Engineer: The target is an Ig-like domain-containing protein from an unclassified Aquabacterium, possibly just one domain of it: MSDILFWHNSEVLHVIPPDEDNQAARITFSAAAVERAGMPGFLKPVELVLVQARLTGPVSSCMGSISEGSCRVGSGMVRQLTLPWVSDGAVQLTLQFHNGSTLLIEAASAHCVPGPDTRFIESYAC

The starting nanobody, numbered sequentially like the target, is: QVQLVQSGGGLVQAGGSLRLSCAASVRISDIVFMGWYRQAPGKQRELVADIFRGDVTRYADSGKGRFTISRDNAKNTVYLQMNRLKPEDTAVYYCHALLLTPPPRRAWGQGTQVTVSS

Here is the predicted structure of the unmutated complex.
């Protein structure tokens, strides 16, 4: 059963930039907005990993609710992610946050694969 | 069917070292990344280390500076060298891989116990 991740209204806990020993950036979602077999909800937690990444923007301020996202893989637009997701080529990701911050990430590849403890929470179950 | 076969592990005194191995039944080139999670009693699985294509690595803070992940493509095997082990490293260690299948799929090893006594 596949989950479809949408950028809009996904909640980002923090963006972890690459460092000298690790060339993979991470976007940690505290709640990723998804649709599972037509059912809207959230996955908590889930991580988008961007390999050999270069980040442009105020990384420490890139948190909270995403207002808009766009993702290019090669020359093609990727409007949503079918999880588990692996890019078929280089990635250019732009995220706009409701707090006004904008983040651009350029990476050689990316993937988004729910972890063993990731849970699906239906939106109407509150 | 892809299998990840783990070896290594066991009982060691604090300050000691262990090397864990994980052999894949498919070529490493058909694997997006491999790595290790661990699970202590009563806790959720947590990332330990991953190795991606191009030998790009990622380490959790708990083992950073003490653990080294590496791979040998000729043997389809990934290694986790764990140095200066502490009792809090005691856990079941699980190899994992993300397979390049349609759709991409995560596979897990059988788990190996690491016990660090003081």
């Amino acid at each position: 059963m596949s989950d479809i991740l949408f950028w809009h209204n996904s909640e980002v806990l923090h963006v972890i930039p690459p460092d000298e020993d690790n060339q993979a950036a991470r976007i940690t979602f505290s709640a990723a907005a998804v649709e599972r077999a037509g059912m809207p909800g959230f996955l908590k937690p889930v991580e988008l990993v961007l390999v050999q990444a270069r980040l442009t923007g105020p990384v420490s301020s890139c948190m909270g609710s995403i207002s808009e996202g766009s993702c290019r893989v090669g020359s093609g637009m990727v409007r949503q992610l079918t999880l588990p997701w692996v890019s078929d080529g280089a990635v250019q990701l732009t995220l706009q946050f409701h707090n006004g911050s904008t983040l651009l990430i350029e990476a050689a590849s990316a993937h988004c694969v729910p972890g063993p403890d990731t849970r699906f929470i239906e939106s109407y179950a509150c | 069917q892809v299998q990840l076969v783990q070896s290594g592990g066991g009982l060691v005194q604090a300050g000691g070292s262990l090397r864990l191995s994980c052999a894949a039944s498919v070529r490493i080139s058909d694997i997006v990344f491999m790595g290790w999670y661990r699970q202590a009693p009563g806790k959720q699985r947590e990332l330990v280390a991953d190795i991606f294509r191009g030998d790009v690595t990622r380490y959790a803070d708990s083992g950073k500076g003490r653990f080294t992940i590496s791979r040998d493509n000729a043997k389809n095997t990934v290694y986790l060298q764990m140095n200066r082990l502490k009792p809090e490293d005691t856990a079941v260690y699980y190899c994992h891989a993300l397979l390049l299948t349609p759709p991409p799929r995560r596979a897990w090893g059988q788990g190996t116990q690491v016990t660090v006594s003081s």

Analyst: Every structure and outcome here comes from a computed prediction, with nothing measured at the bench.

Engineer: The first trial is Phe33Ile + Val56Leu + Arg58Ile, in CDR1 and CDR2. How would binding shift?

Analyst: The starting design, our template, has no reliable placement on the target, so the old residues have no known partners. Binding would probably weaken, and the variant is equally hard to place.

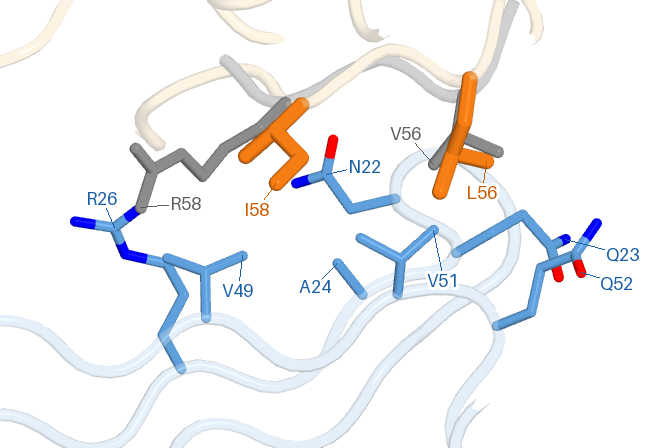
Arg58Ile and Val56Leu near target Ala24, Arg26 and Val49, with old side chains gray, new ones orange and target residues blue. The close-ups each come from a single predicted structure, whose polar contacts are dashed; the text follows the consensus of the predictions, so the two can differ.

Engineer: Would Leu98Met, in CDR3, loosen the template's grip?

Analyst: Yes, the predicted grip loosens. Neither version docks convincingly, so no contacts explain it.

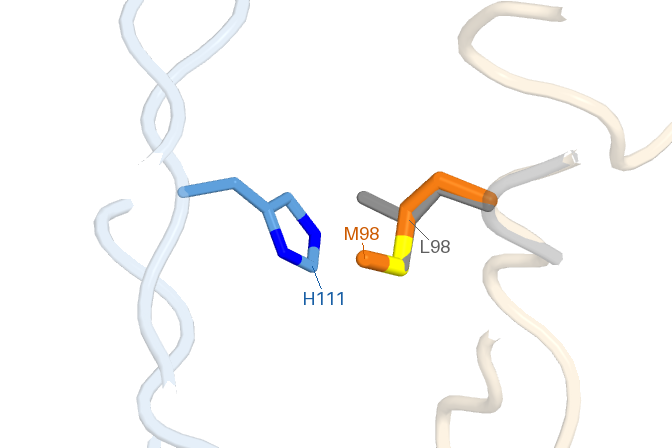
Leu98Met, overlaid near target His111.

Engineer: In which direction does Phe52Gln, in CDR2, push binding?

Analyst: Downward, in the prediction. An amide replaces an aromatic ring, but the binder's position stays uncertain.

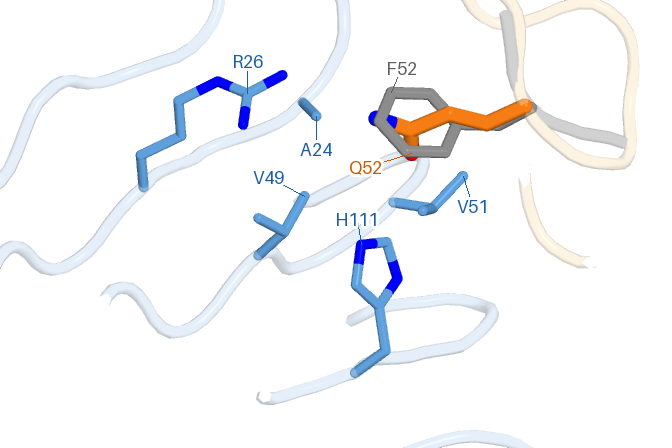
Phe52Gln near target Val49, Val51 and His111.

Engineer: Will the target be bound less tightly after Phe33Leu + Phe52Ser + Leu98Asn?

Analyst: Yes, less tightly is the expectation. These smaller or more polar side chains yield no dependable complex to interpret.

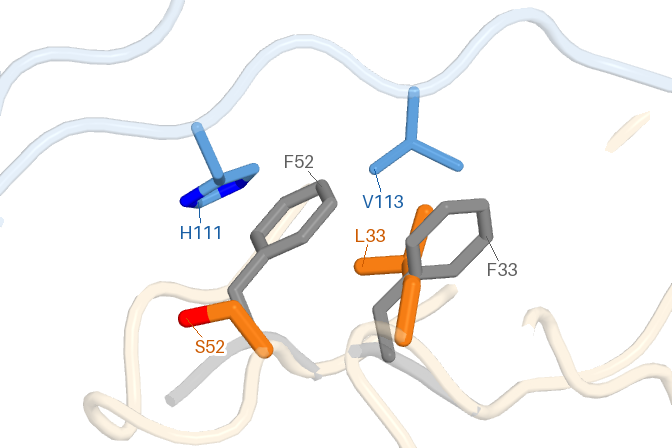
Phe52Ser and Phe33Leu, overlaid near target His111 and Val113.

Engineer: With Phe33Gly + Phe52Tyr, would the complex be more or less stable?

Analyst: Less stable, as modelled, and again without a trustworthy placement. The starting design remains the template.

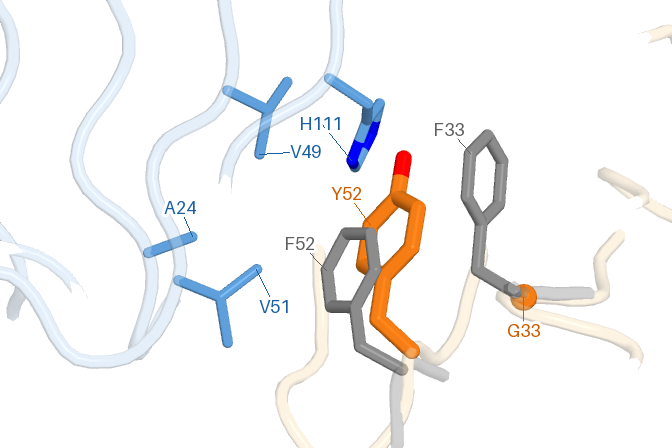
Phe52Tyr and Phe33Gly near target Val49, Val51 and His111.

Engineer: How would binding shift with Phe52Gln + Leu98Met + Leu100Met?

Analyst: It would probably strengthen greatly, and this becomes the template. A defined complex appears. Gln52 hydrogen-bonds to target His111, Met98 lies against target Pro84 and Val113, and Met100 covers target Pro84 and Val86. Flexible, nonpolar methionines plausibly mould to that hydrophobic patch. The first two swaps each lost ground alone, and Leu100Met has no separate trial, so the credit belongs to the combination.

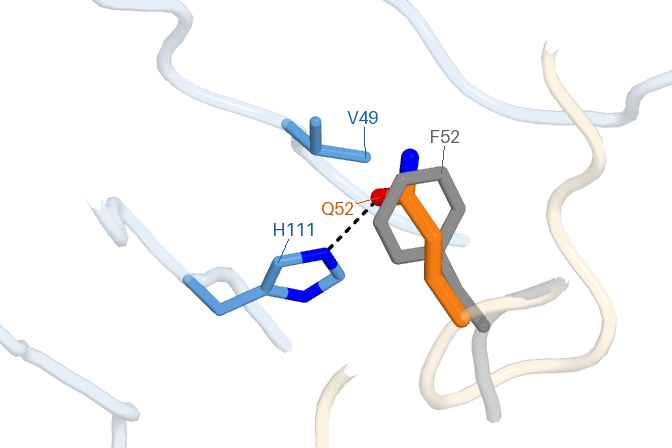
Phe52Gln, overlaid near target Val49 and His111.

Engineer: If the Phe33Ala + Arg53Glu + Met100Leu variant were made, would it lose grip?

Analyst: Phe33 rests on target His111 and Val113, Arg53 on target Val86, and Met100 on target Pro84 and Val86. Yes, the predicted grip loosens sharply, and the defined placement disappears. Lost packing or the charge reversal could be responsible, but the swaps cannot be separated.

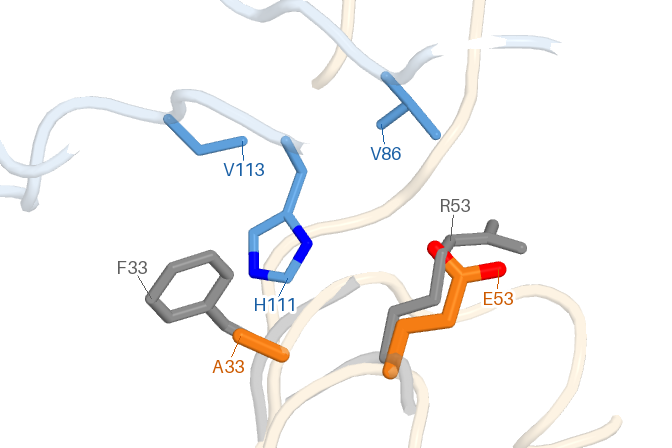
Arg53Glu and Phe33Ala, overlaid near target Val86, His111 and Val113.

Engineer: Which way does Val56Tyr + Thr57Asn + Met100Asn push binding?

Analyst: In CDR2, Val56 touches target Ala24 and Val49, and Thr57 makes a backbone hydrogen bond to target Asn22. Met100 still covers its patch. Predicted binding goes steeply downward.

Tyr56 reaches further, adding hydrogen bonds to target Arg26 and Glu47, and Asn57 keeps the backbone bond. But Asn100 only grazes target Val86, which binder Pro104 now contacts. The binder also loses Phe33's contact with target His111, Arg53's with target Val86, and Arg45's salt bridge to target Asp117. A polar residue on the hydrophobic patch is one suspect, and the extra hydrogen bonds do not rescue the design.

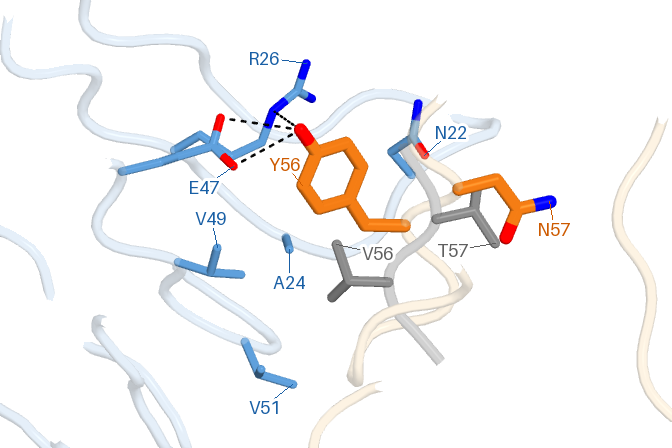
Val56Tyr and Thr57Asn near target Asn22, Arg26, Glu47 and Val49.

Engineer: Will the target be bound less tightly after Arg53Ile + Thr57Val?

Analyst: Arg53 leans on target Val86, and Thr57 has its backbone bond to target Asn22. No, the prediction is tighter binding, so both swaps enter the template. Ile53 touches target Val86 and His111, although binder Val32 loses contact with that histidine. Val57 keeps the backbone bond, which needs no hydroxyl. An uncharged residue may suit target Val86 better, but neither swap is isolated.

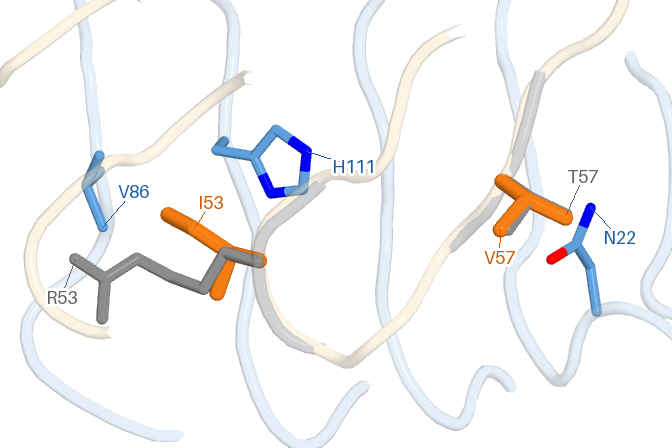
Arg53Ile and Thr57Val near target Asn22, Val86 and His111.

Engineer: Would Arg106Gly make the complex more or less stable?

Analyst: Arg106, in CDR3, hydrogen-bonds to the backbone of target Pro114 and Gly115 and lies along target Gly115 and Pro116. The modelled complex is far less stable, with no reliable placement left. Arginine can reach exposed backbone carbonyls while its long stem packs beside them. Glycine does neither, so the swap likely removes an anchor, and may also make CDR3 floppier.

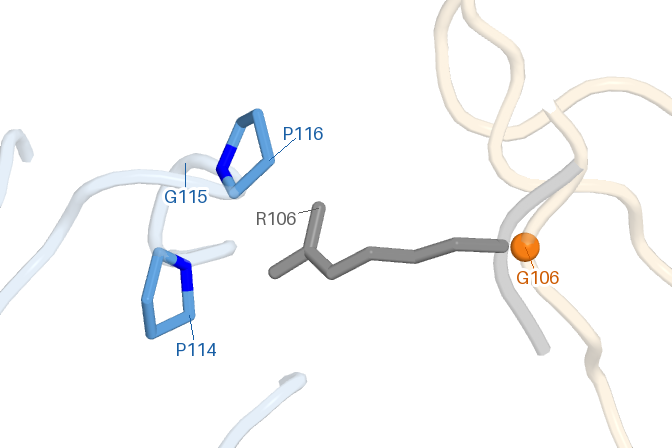
Arg106Gly, overlaid near target Pro114, Gly115 and Pro116.

Engineer: How would binding shift with Met98Arg?

Analyst: Met98 sits against target Pro84 and Val113. Binding would likely weaken greatly, and the binder no longer docks convincingly. Those nonpolar neighbours offer a charge no partner, so burying arginine there is probably costly.

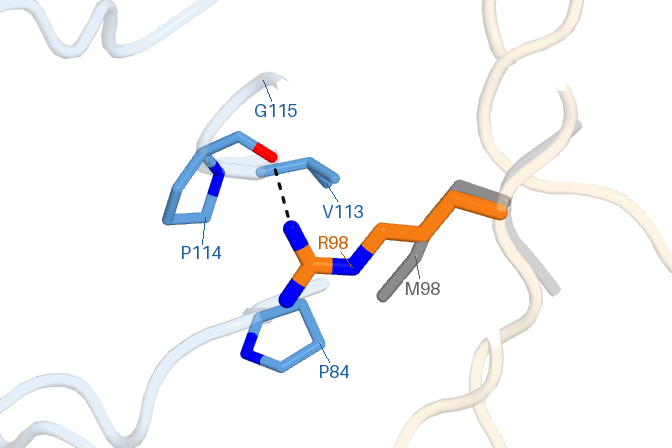
Met98Arg near target Pro84, Val113, Pro114 and Gly115.

Engineer: Would Phe33Ile on its own loosen the grip?

Analyst: Phe33 spans target His111 and Val113. No, the predicted grip tightens, and this is the new template. Ile33 keeps only the contact with target Val113, while binder Arg58 comes close to the like-charged target Arg26. Those changes don't explain a gain, though a compact hydrophobe may simply fit better. This swap was also in the first trial's weaker variant, so its companions and background evidently matter.

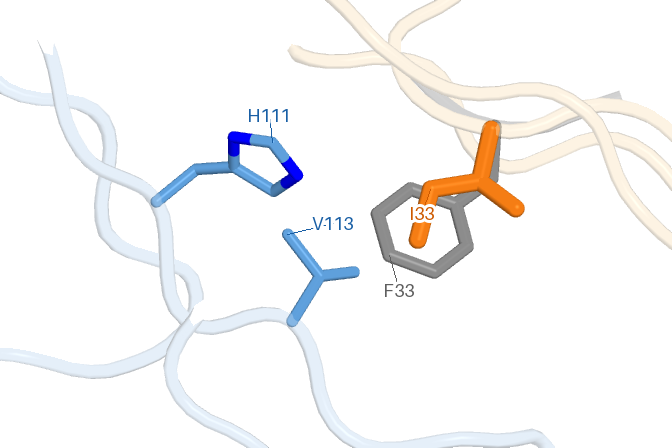
Phe33Ile near target His111 and Val113.

Engineer: In which direction does Ile53Leu push binding?

Analyst: Ile53 contacts target Val86 and His111. Predicted binding stays about where it is, and the template keeps isoleucine. Leu53 holds on to target Val86 but gives up the histidine, suggesting that the valine contact matters more and either shape can supply it.

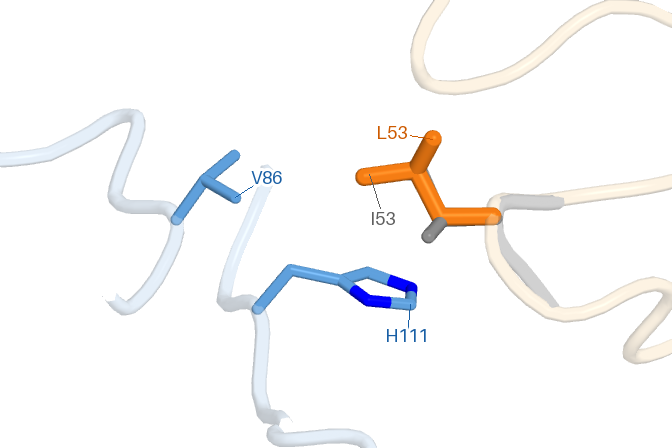
Ile53Leu near target Val86 and His111.

Engineer: Will the target be held less tightly after Val32Thr + Asp55Leu + His96Asn?

Analyst: Val32 meets target Val113, Asp55 brushes target Asn22, and His96, in CDR3, rests on target Pro116. Yes, much less tightly, by prediction. Thr32 only skims target Val86, Leu55 still brushes target Asn22, and Asn96 has no lasting contact. Binder Arg106 also loses its hydrogen bond to target Gly115. A weaker hold along that stretch of the target is a plausible cause, though no one swap can be blamed.

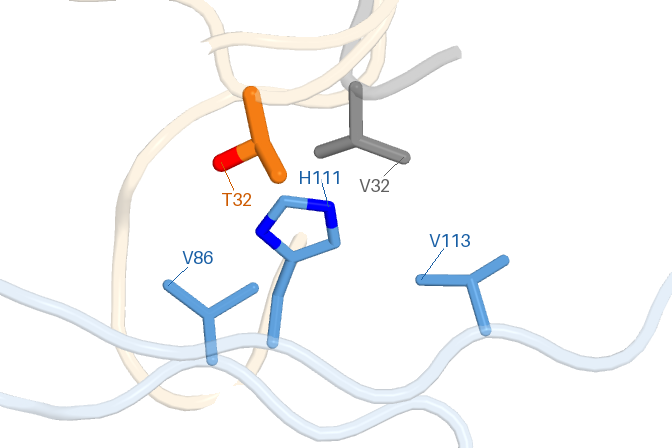
Val32Thr near target Val86, His111 and Val113.

Engineer: With Val56Phe + Arg58Lys, is the complex more or less stable?

Analyst: Val56 sits on target Ala24 and Val49, while Arg58 forms a salt bridge to target Glu47, close to target Arg26. The computed complex is less stable, so the template stands. Lys58 keeps both the bridge and the like-charged neighbour, and Phe56 adds contacts with target Asn22 and Arg26. The contacts give no clear cause. Both aromatics tried at binder position 56 appear in weaker designs, hinting that bulk is unwelcome, but neither comes alone.

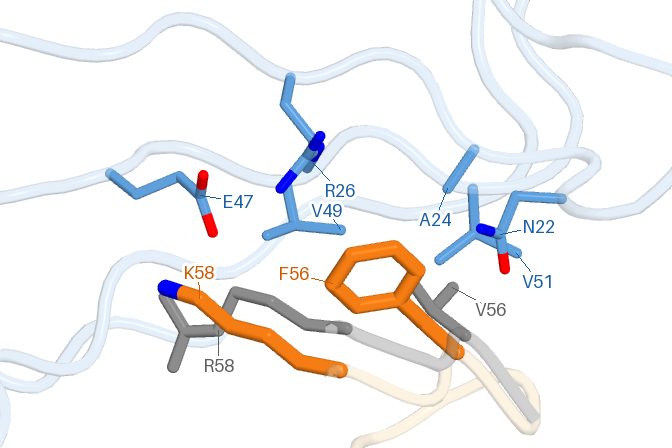
Val56Phe and Arg58Lys near target Ala24, Arg26, Glu47 and Val49.

Engineer: How would binding shift with Gln52Phe?

Analyst: Gln52 hydrogen-bonds to target His111. Restoring phenylalanine would probably weaken binding greatly, and the placement becomes uncertain. The ring cannot make that bond and may crowd the site. Since glutamine alone hurt the starting design, its value seems to depend on the surrounding residues seating the binder.

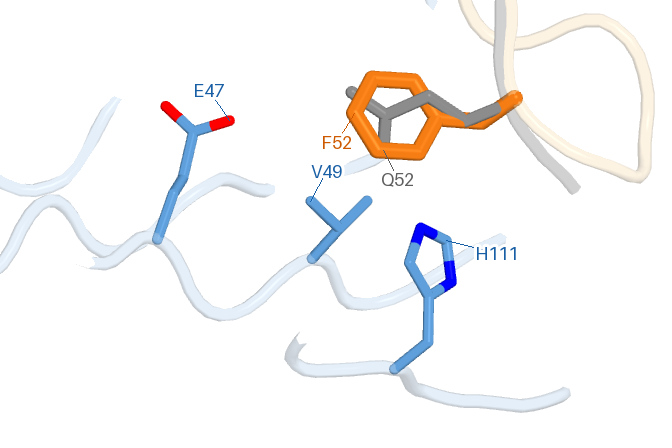
Gln52Phe, overlaid near target Glu47, Val49 and His111.

Engineer: Would the Gly54Asp + Asp55Pro variant lose grip?

Analyst: Gly54 has only glancing contact with target Val51, as does Asp55 with target Asn22. Yes, the predicted grip loosens sharply, leaving no dependable complex. Such light contacts hardly explain that. Glycine permits unusual backbone angles and proline restricts them, so the pair may distort the CDR2 turn.

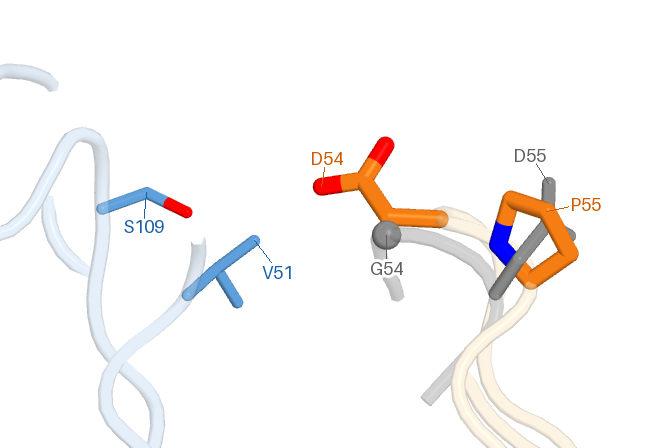
Gly54Asp and Asp55Pro, overlaid near target Val51 and Ser109.

Engineer: Which design comes out best overall?

Analyst: The template carrying Phe33Ile + Phe52Gln + Arg53Ile + Thr57Val + Leu98Met + Leu100Met. It is predicted to bind far better than the start, with a confidently modelled interface.

Its sequence is: QVQLVQSGGGLVQAGGSLRLSCAASVRISDIVIMGWYRQAPGKQRELVADIQIGDVVRYADSGKGRFTISRDNAKNTVYLQMNRLKPEDTAVYYCHAMLMTPPPRRAWGQGTQVTVSS

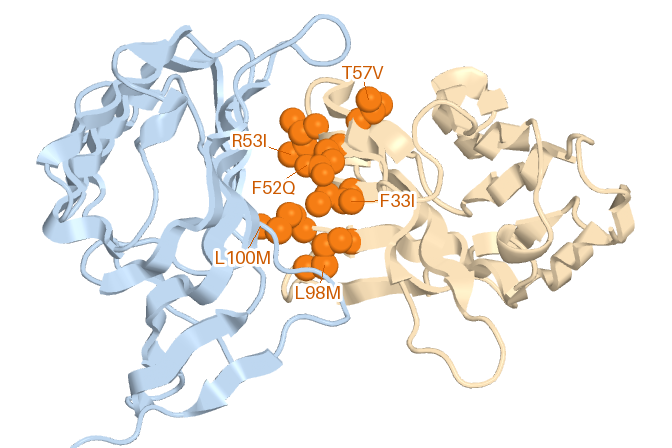
The whole final complex, with the target pale blue, the binder pale orange and side chains that differ from the start as orange spheres.

Engineer: So what does this target want from a binder?

Analyst: The predictions favor nonpolar cover over target Pro84, Val86 and Val113. The binder supplies it through Met98 and Met100, Val32 and Ile33, Pro104, and isoleucine or leucine at position 53. They also favor two polar anchors: binder Gln52 bonded to target His111, and binder Arg106 bonded to the backbone of target Pro114 and Gly115.

Around these, binder Tyr37, His96 and Trp108 pack against target Pro116, and binder Arg45 and Arg58 pair with target Asp117 and Glu47. Binder Val56 fits against target Ala24 and Val49, while position 57 holds target Asn22 through its backbone. These supporting roles have no single-swap trials behind them.

The clearest things to avoid in this binder are arginine at 98, glycine at 106, and phenylalanine at 52 or 33. With less certainty, the predictions also disfavor polar replacements at 32 and 100, asparagine at 96, aromatics at 56, and a stiffened turn at 54 and 55.